Target, a bacterial S-adenosylmethionine decarboxylase proenzyme: MKQLGTHLVLDAWQAPQALLDDPETIRRTLTEATAAGHATLIDLHVHQFSPHGVTATATLAESHIAIHTWPEHGYFAADLFFCGRGDPRQALALLQTSLQAQRVQVREIERGFPAPCDRPSEAQAPESAVA

Starting binder, a nanobody: EVQLVESGGGLVQPGGSLRLSCAASGRTFNVLAMGWYRQAPGKGRELVAGILSKNGYTGYADSVKGRFTISRDNAKNTLYLQMNSLRPEDTAVYYCAFLKPDYLGSIFETKYYWGQGTLVTVSS

Modelled complex:
Amino acid sequence: MKQLGTHLVLDAWQAPQALLDDPETIRRTLTEATAAGHATLIDLHVHQFSPHGVTATATLAESHIAIHTWPEHGYFAADLFFCGRGDPRQALALLQTSLQAQRVQVREIERGFPAPCDRPSEAQAPESAVA
Amino acid sequence: EVQLVESGGGLVQPGGSLRLSCAASGRTFNVLAMGWYRQAPGKGRELVAGILSKNGYTGYADSVKGRFTISRDNAKNTLYLQMNSLRPEDTAVYYCAFLKPDYLGSIFETKYYWGQGTLVTVSS
Repeated sequence: MKQLGTHLVLDAWQAPQALLDDPETIRRTLTEATAAGHATLIDLHVHQFSPHGVTATATLAESHIAIHTWPEHGYFAADLFFCGRGDPRQALALLQTSLQAQRVQVREIERGFPAPCDRPSEAQAPESAVA
Repeated sequence: EVQLVESGGGLVQPGGSLRLSCAASGRTFNVLAMGWYRQAPGKGRELVAGILSKNGYTGYADSVKGRFTISRDNAKNTLYLQMNSLRPEDTAVYYCAFLKPDYLGSIFETKYYWGQGTLVTVSS
């Protein structure tokens, strides 16, 4: 069975503090990343923390993008979960270039595999082992 | 690995035009994004214009919107920047950059690859 979605989980470093602490920059970036990934934006919530940091969540028809920034460290964490025909790597490229992160590491995870099989084996249980 | 060579810089009067070219060679596959960056004296390097490789989505710095156009020729592995209505504040070294993944199994790092730069001077 094919996976149901692709999940990119990323860590990004060396991004300018001013961009990471600006909720309008984060809002615009997620809107543009959604478009770049060929996804459809349903809802976008942006919350600015005191004294620093922004969390934003974008609900997409194709699942989501979420981000939290630590401007004081020049760092942000994000995840892009795309199902269907979206392209999360294009969204990633937009996110990295817009927030000017100089180093990004990405874990790509396939999601929606069938649960681990808990059905009995098709091979006969060794009932005759009682013998 | 990918190698990038910029050309087309020079001295131009305010209001003039230049076209920058970036010829890519070597490992030119698996590119996520391409762009032009610039660095003025005493300033950090800033993104001027970018284009995403797969879908062609373009973005521009506010200071150049309507004056600069990024484009590419995939058959020639060449990225262009058409710069019109140039101003003295556009004076900078312009760099071509490609963003590519560097894989380590299921983990990858996205890396920038840079050209050597081409100087654009806008002065009367």

The target site spans helical stretches at E32–A36 and R89–S98, a strand at Q102–E108, and nearby loops. The nanobody's CDR2 lies against the helices, while its CDR3 runs along the strand. Numbering is sequential along each chain, without an antibody scheme. All structures and outcomes here are computed, not measured.

Q: Binder A33 grazes target A93, L52 rests on target Q90, A93 and L94, and Y57 on target A36 and L94. Do A33S, L52P and Y57F strengthen, weaken or preserve binding?

A: They weaken it greatly, by this estimate. No reliable pose emerges. Proline may distort CDR2, though the mutations cannot be judged separately.

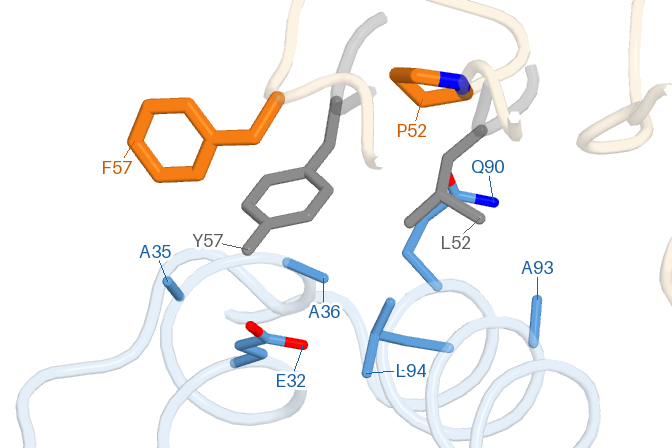
Y57F and L52P overlaid on the earlier pose near target A36, Q90, A93 and L94, with old side chains gray, new ones orange and target residues blue. Here and below, any dashes link polar atoms that lie close in one sampled model; the discussion ignores those that don't recur across predictions.

Q: Binder S53 brushes target Q90, and Y57 covers target A36 and L94. F108 lies against target R89, L92 and V106, pairing backbones with V106. Do S53H, Y57L and F108L compromise binding?

A: Yes, severely, in the prediction. H53 and L57 find no lasting partner, and L108 keeps only target V106. Leucine probably cannot cover the surface the rings did.

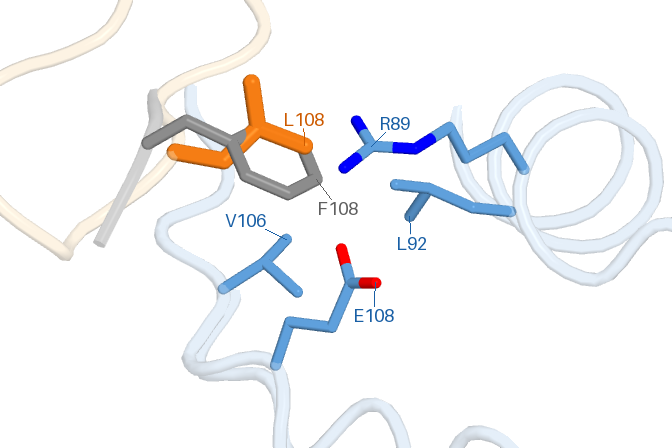
F108L with target R89, L92 and V106.

Q: Binder I107 leans on target R107, K111 has no stable partner, and Y112 skims target Q96, T97, A101 and Q102. Say we engineer in I107E, K111R and Y112N. Gain, loss or no real change?

A: A predicted gain, and all three carry forward. E107 still lies against target R107, while R111 and N112 touch lightly. Binder T110 adds a backbone hydrogen bond to target Q96, though K54 loses one to target Q90 and F108 leaves target L92. Glutamate may suit its positive neighbor, but no salt bridge appears and the credit is shared.

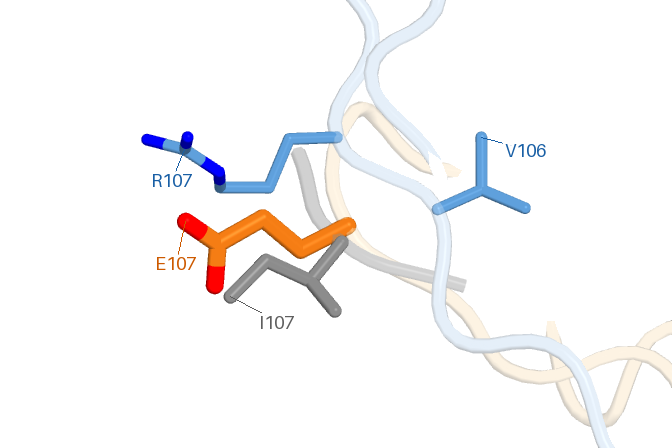
I107E with target V106 and R107.

Q: Binder L99 sits on target A93 and Q96, S106 pairs backbones with target E108, and F108 engages target R89, Q105 and V106. Where does L99F, S106L, F108T stand against the best design so far?

A: Far behind in predicted binding, with no dependable pose. Threonine removes a broad contact surface, and the larger residues at 99 and 106 may crowd the interface.

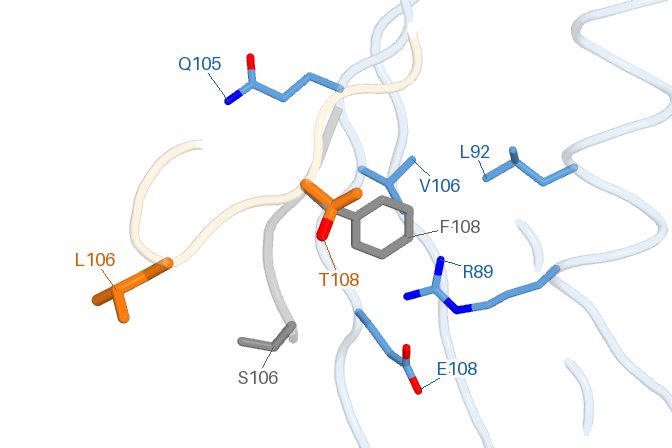
F108T and S106L with target R89, V106 and E108.

Q: Binder G105 just reaches target R89, F108 spans target R89 and V106, and T110 hydrogen bonds to target Q96 and V104. What do G105L, F108H and T110V do to the interaction?

A: They are predicted to loosen it. L105 has no lasting contact, while H108 holds target V106 and hydrogen bonds to R89. V110 keeps its backbone bonds but lacks the hydroxyl that reached target Q96, a plausible part of the cost.

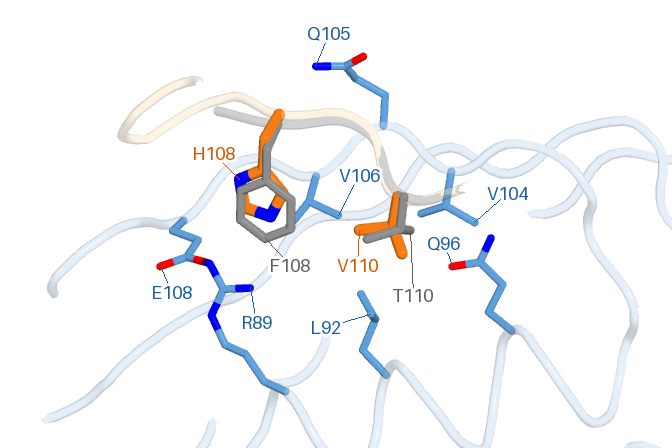
F108H and T110V with target R89, Q96, V104 and V106.

Q: Binder L32 grazes target A93, L52 covers target Q90, A93 and L94, and S106 bonds to target E108's backbone. Suppose we introduce L32R, L52N and S106V. What happens?

A: Predicted binding falls sharply, and the pose becomes uncertain. Polar residues at 32 and 52 may be poor partners for the helix's nonpolar patch.

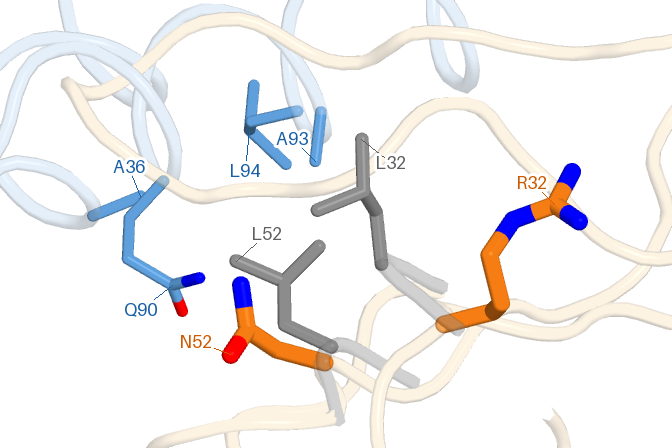
L52N and L32R overlaid on the earlier pose near target Q90, A93 and L94.

Q: Binder K54 forms a salt bridge with target D87 and rests on Q90. G105 brushes target R89, and R111 target Q96 and Q102. Do K54I, G105E and R111E strengthen, weaken or preserve binding?

A: They weaken it greatly, by this estimate. I54 retains target Q90 and the glutamates inherit the light contacts, but the salt bridge is gone. That loss is the likeliest explanation, although the added negative charge could contribute.

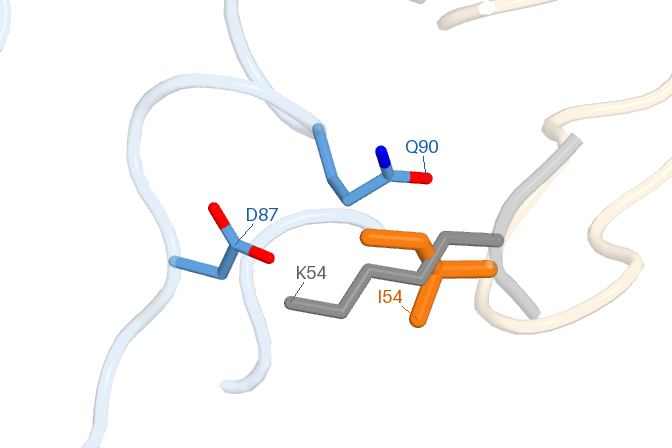
K54I with target D87 and Q90.

Q: Binder L99 meets target A93 and Q96, while S106 and F108 pair with target E108 and V106. Do L99N, S106F and F108L compromise binding?

A: Yes, heavily, as modelled. Without a credible pose the cause is unclear, though F108L again removes the ring beside target R89.

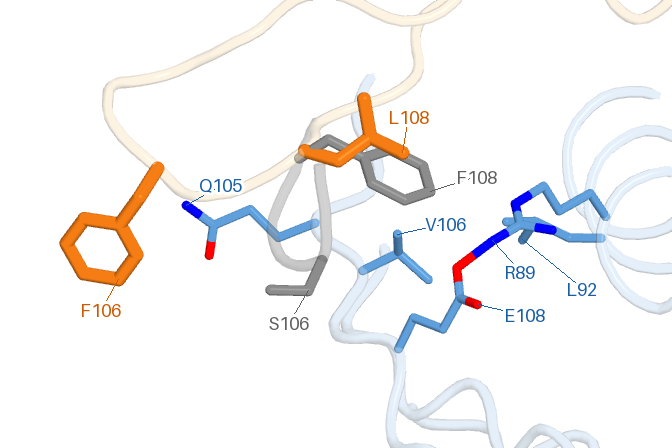
F108L and S106F with target R89, V106 and E108.

Q: Binder Y57 now rests on target L94, S106 pairs with target E108, and E107 lies along target R107. Say we make Y57F, S106G and E107I. Gain, loss or no real change?

A: A predicted loss. F57 keeps target L94 and I107 spreads across target Q105, V106 and R107, but G106 lets go. Glycine's flexibility may fray the strand pairing, and isoleucine gives up a potentially useful charge.

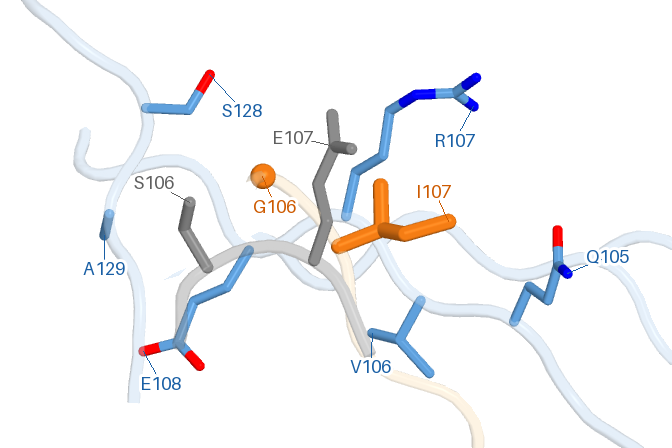
E107I and S106G with target Q105, V106, R107 and E108.

Q: Binder Y57 touches target L94, E107 touches target R107, and T110 bonds to target Q96 and V104. Where does Y57N, E107F, T110D stand?

A: Far behind the best design so far, by prediction, and the binder cannot be placed reliably. Aspartate tends to disfavor strands, so it may unsettle the pairing at 110.

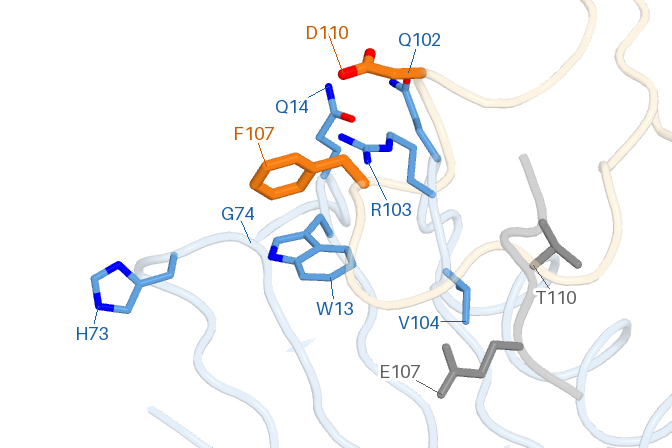
T110D and E107F overlaid on the earlier pose, with target Q102, R103 and V104.

Q: Binder Y57 contacts target L94, S106 target E108, and F108 target R89, Q105 and V106. What do Y57V, S106R and F108L do to the interaction?

A: They loosen it greatly in the model. V57 and R106 have no steady partners, L108 keeps only target V106, and E107 slips off target R107. A new backbone bond between binder N112 and target Q102 apparently cannot compensate.

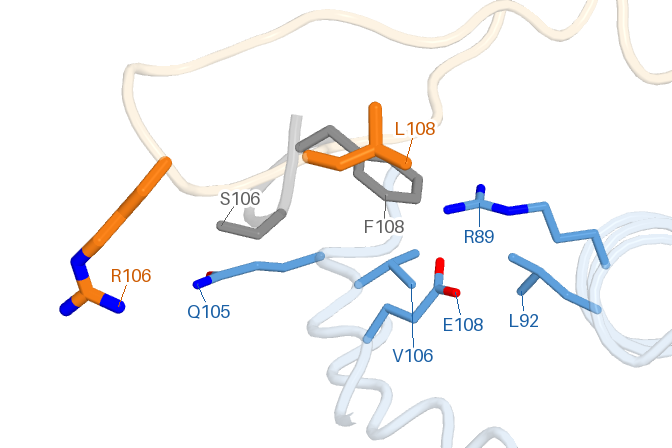
F108L and S106R with target R89, V106 and E108.

Q: Binder N55 hydrogen bonds to target H38 and the A36 backbone, G105 skims target R89, and S106 pairs with target E108. Suppose we introduce N55Y, G105R and S106T. What happens?

A: Binding is expected to weaken. Y55 lies against target H38, D87 and Q90 without asparagine's hydrogen bonds, R105 finds no lasting partner, and T106 keeps the pairing. Binder L32 and K54 gain backbone bonds to target Q90, but L47 leaves target T97 and E109 stops nestling against target R103. The extra bulk may shift the fit.

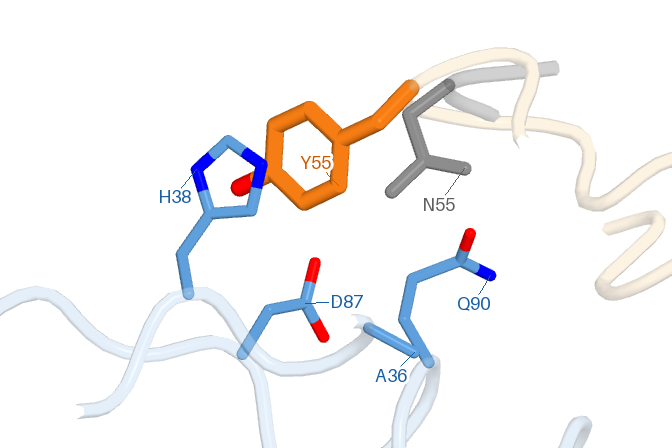
N55Y with target A36, H38, D87 and Q90.

Q: Binder Y57 sits on target L94, L99 on target A93 and Q96, and S106 beside target E108. Do Y57R, L99P and S106L strengthen, weaken or preserve binding?

A: They weaken it greatly, by this estimate, leaving no trustworthy pose. Proline may distort the base of CDR3, and arginine brings charge to a nonpolar contact.

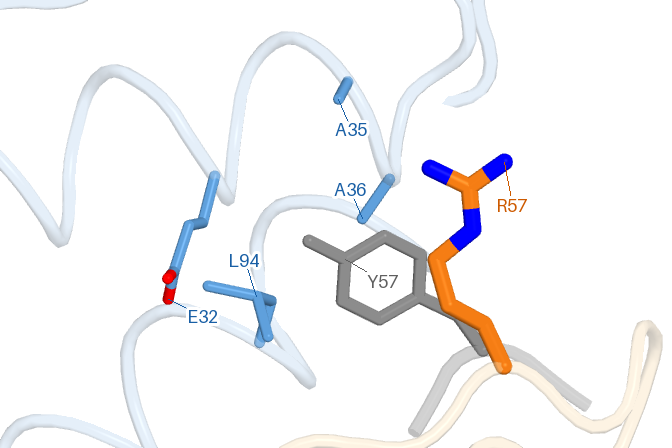
Y57R overlaid on the earlier pose near target E32, A35, A36 and L94.

Q: Binder A33 grazes target A93 and T97, K54 bridges to target D87, and F108 spans target R89 and V106. Do A33L, K54H and F108E compromise binding?

A: Yes, the predicted drop is large, and no pose is convincing. Mostly neutral histidine is a poor stand-in for lysine's charge, and glutamate probably cannot replace the ring.

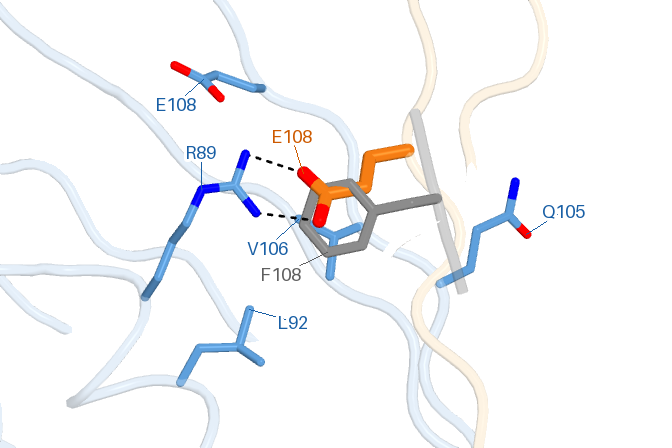
F108E with target R89, L92 and V106.

Q: Binder N55 bonds to target A36 and H38, E107 meets target R107, and F108 meets target R89, Q105 and V106. Say we make N55R, E107D and F108I. Gain, loss or no real change?

A: A large predicted loss, with the pose unresolved. Aspartate preserves the charge at 107, but its shorter reach or either other mutation could be responsible.

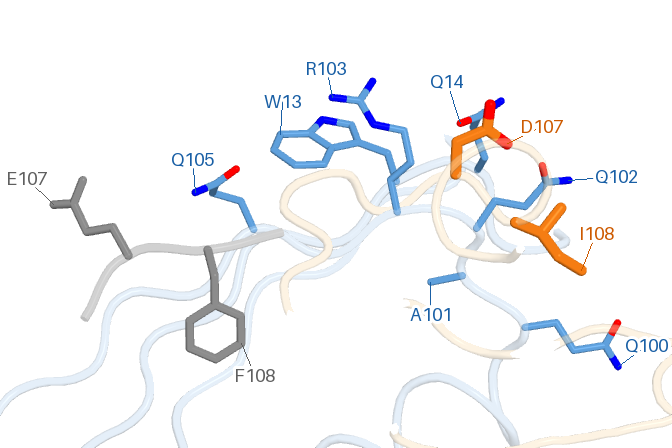
F108I and E107D overlaid on the earlier pose, with target Q102, R103 and Q105.

Q: Binder L99 rests on target A93 and Q96, while V31 and Y103 have no stable contact at this stage. Where does V31I, L99Q, Y103V stand?

A: Ahead in predicted binding, so all three carry forward. Q99 keeps leucine's contacts and hydrogen bonds to target T97 and the A93 backbone. Binder framework residues also gain bonds, Y37 to target T97's backbone and R45 to target Q100. Glutamine seems long enough to reach polar groups that leucine could not bond with. I31 and V103 make no lasting contact, but could help indirectly.

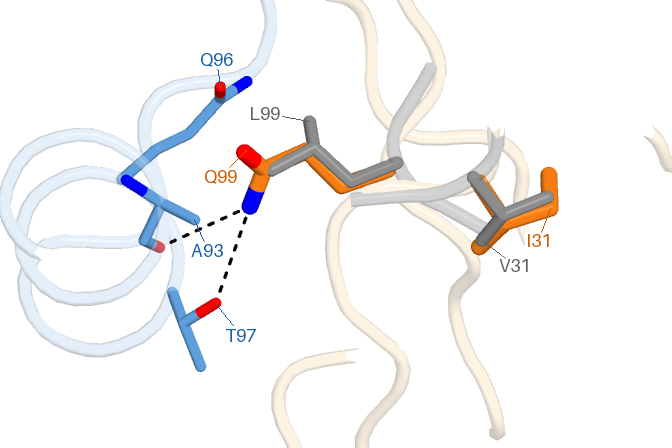
L99Q and V31I with target A93, Q96 and T97.

Q: Binder A33 brushes target A93 and T97, E107 lies on target R107, and T110 bonds to target Q96 and V104. What do A33V, E107Y and T110R do to the interaction?

A: They are predicted to loosen it greatly, and no firm pose remains. Arginine may be too long for threonine's place between helix and strand.

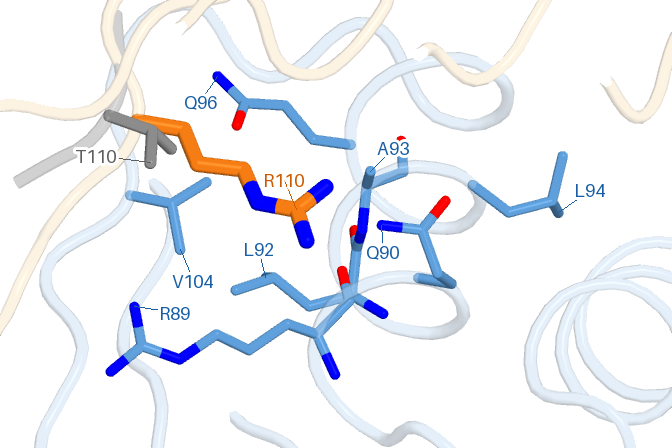
T110R overlaid on the earlier pose near target L92, Q96 and V104.

Q: Binder Y57 now covers target A35 and A36, S106 pairs with target E108, and N112 hydrogen bonds to target A101 and Q102. Suppose we introduce Y57G, S106T and N112Q. What happens?

A: Binding would probably weaken, according to the model. G57 loses contact and T106 only skims target E108. Q112 keeps the backbone bonds to target Q102 and reaches Q96, but drops A101. Threonine kept the pairing at 106 earlier, so that slip may depend on the other changes.

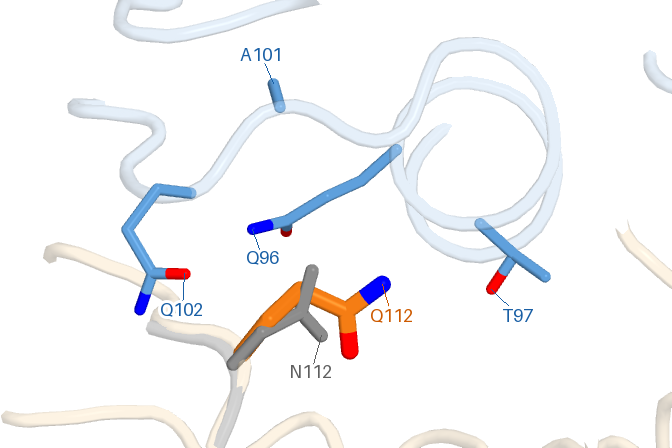
N112Q with target Q96, A101 and Q102.

The best design overall carries V31I, L99Q, Y103V, I107E, K111R and Y112N. It has a confidently modelled interface and far better predicted binding than the start.

Final binder: EVQLVESGGGLVQPGGSLRLSCAASGRTFNILAMGWYRQAPGKGRELVAGILSKNGYTGYADSVKGRFTISRDNAKNTLYLQMNSLRPEDTAVYYCAFQKPDVLGSEFETRNYWGQGTLVTVSS

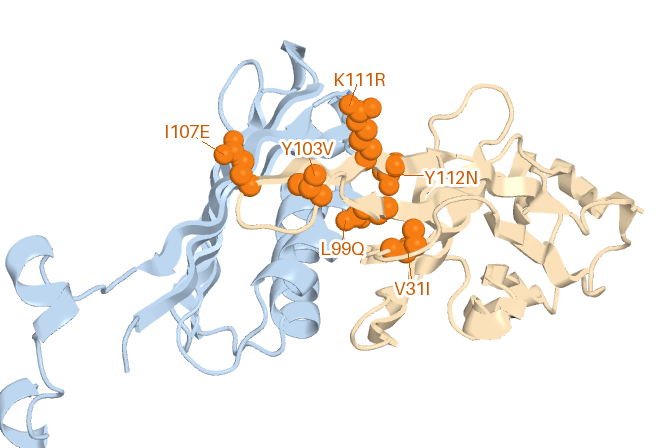
The final complex, with the target pale blue, the binder pale orange and side chains that differ from the start as orange spheres.

What does this target want? The predictions favor a CDR3 that pairs backbones with the target strand through binder S106, F108, T110 and N112. Along it, they favor phenylalanine at 108 against target R89, L92 and V106, a small hydroxyl at 110 for target Q96, and glutamates at 107 and 109 beside target R107 and R103. Binder R111 also lies near target R103, a like-charge pairing to watch.

Against the helices and nearby loops, they favor glutamine at 99, nonpolar L52, aromatic Y57, positive K54 for target D87, and N55 hydrogen bonding to target H38. Framework Y37, R45, L47 and W114 extend the interface across target T97, Q100 and Q102.

The predictions disfavor replacing F108, Y57 or S106, removing K54's charge, enlarging A33 or G105, and putting charge at 110 or proline at 52 or 99. Every mutation came with others, so these preferences are inferred from combinations.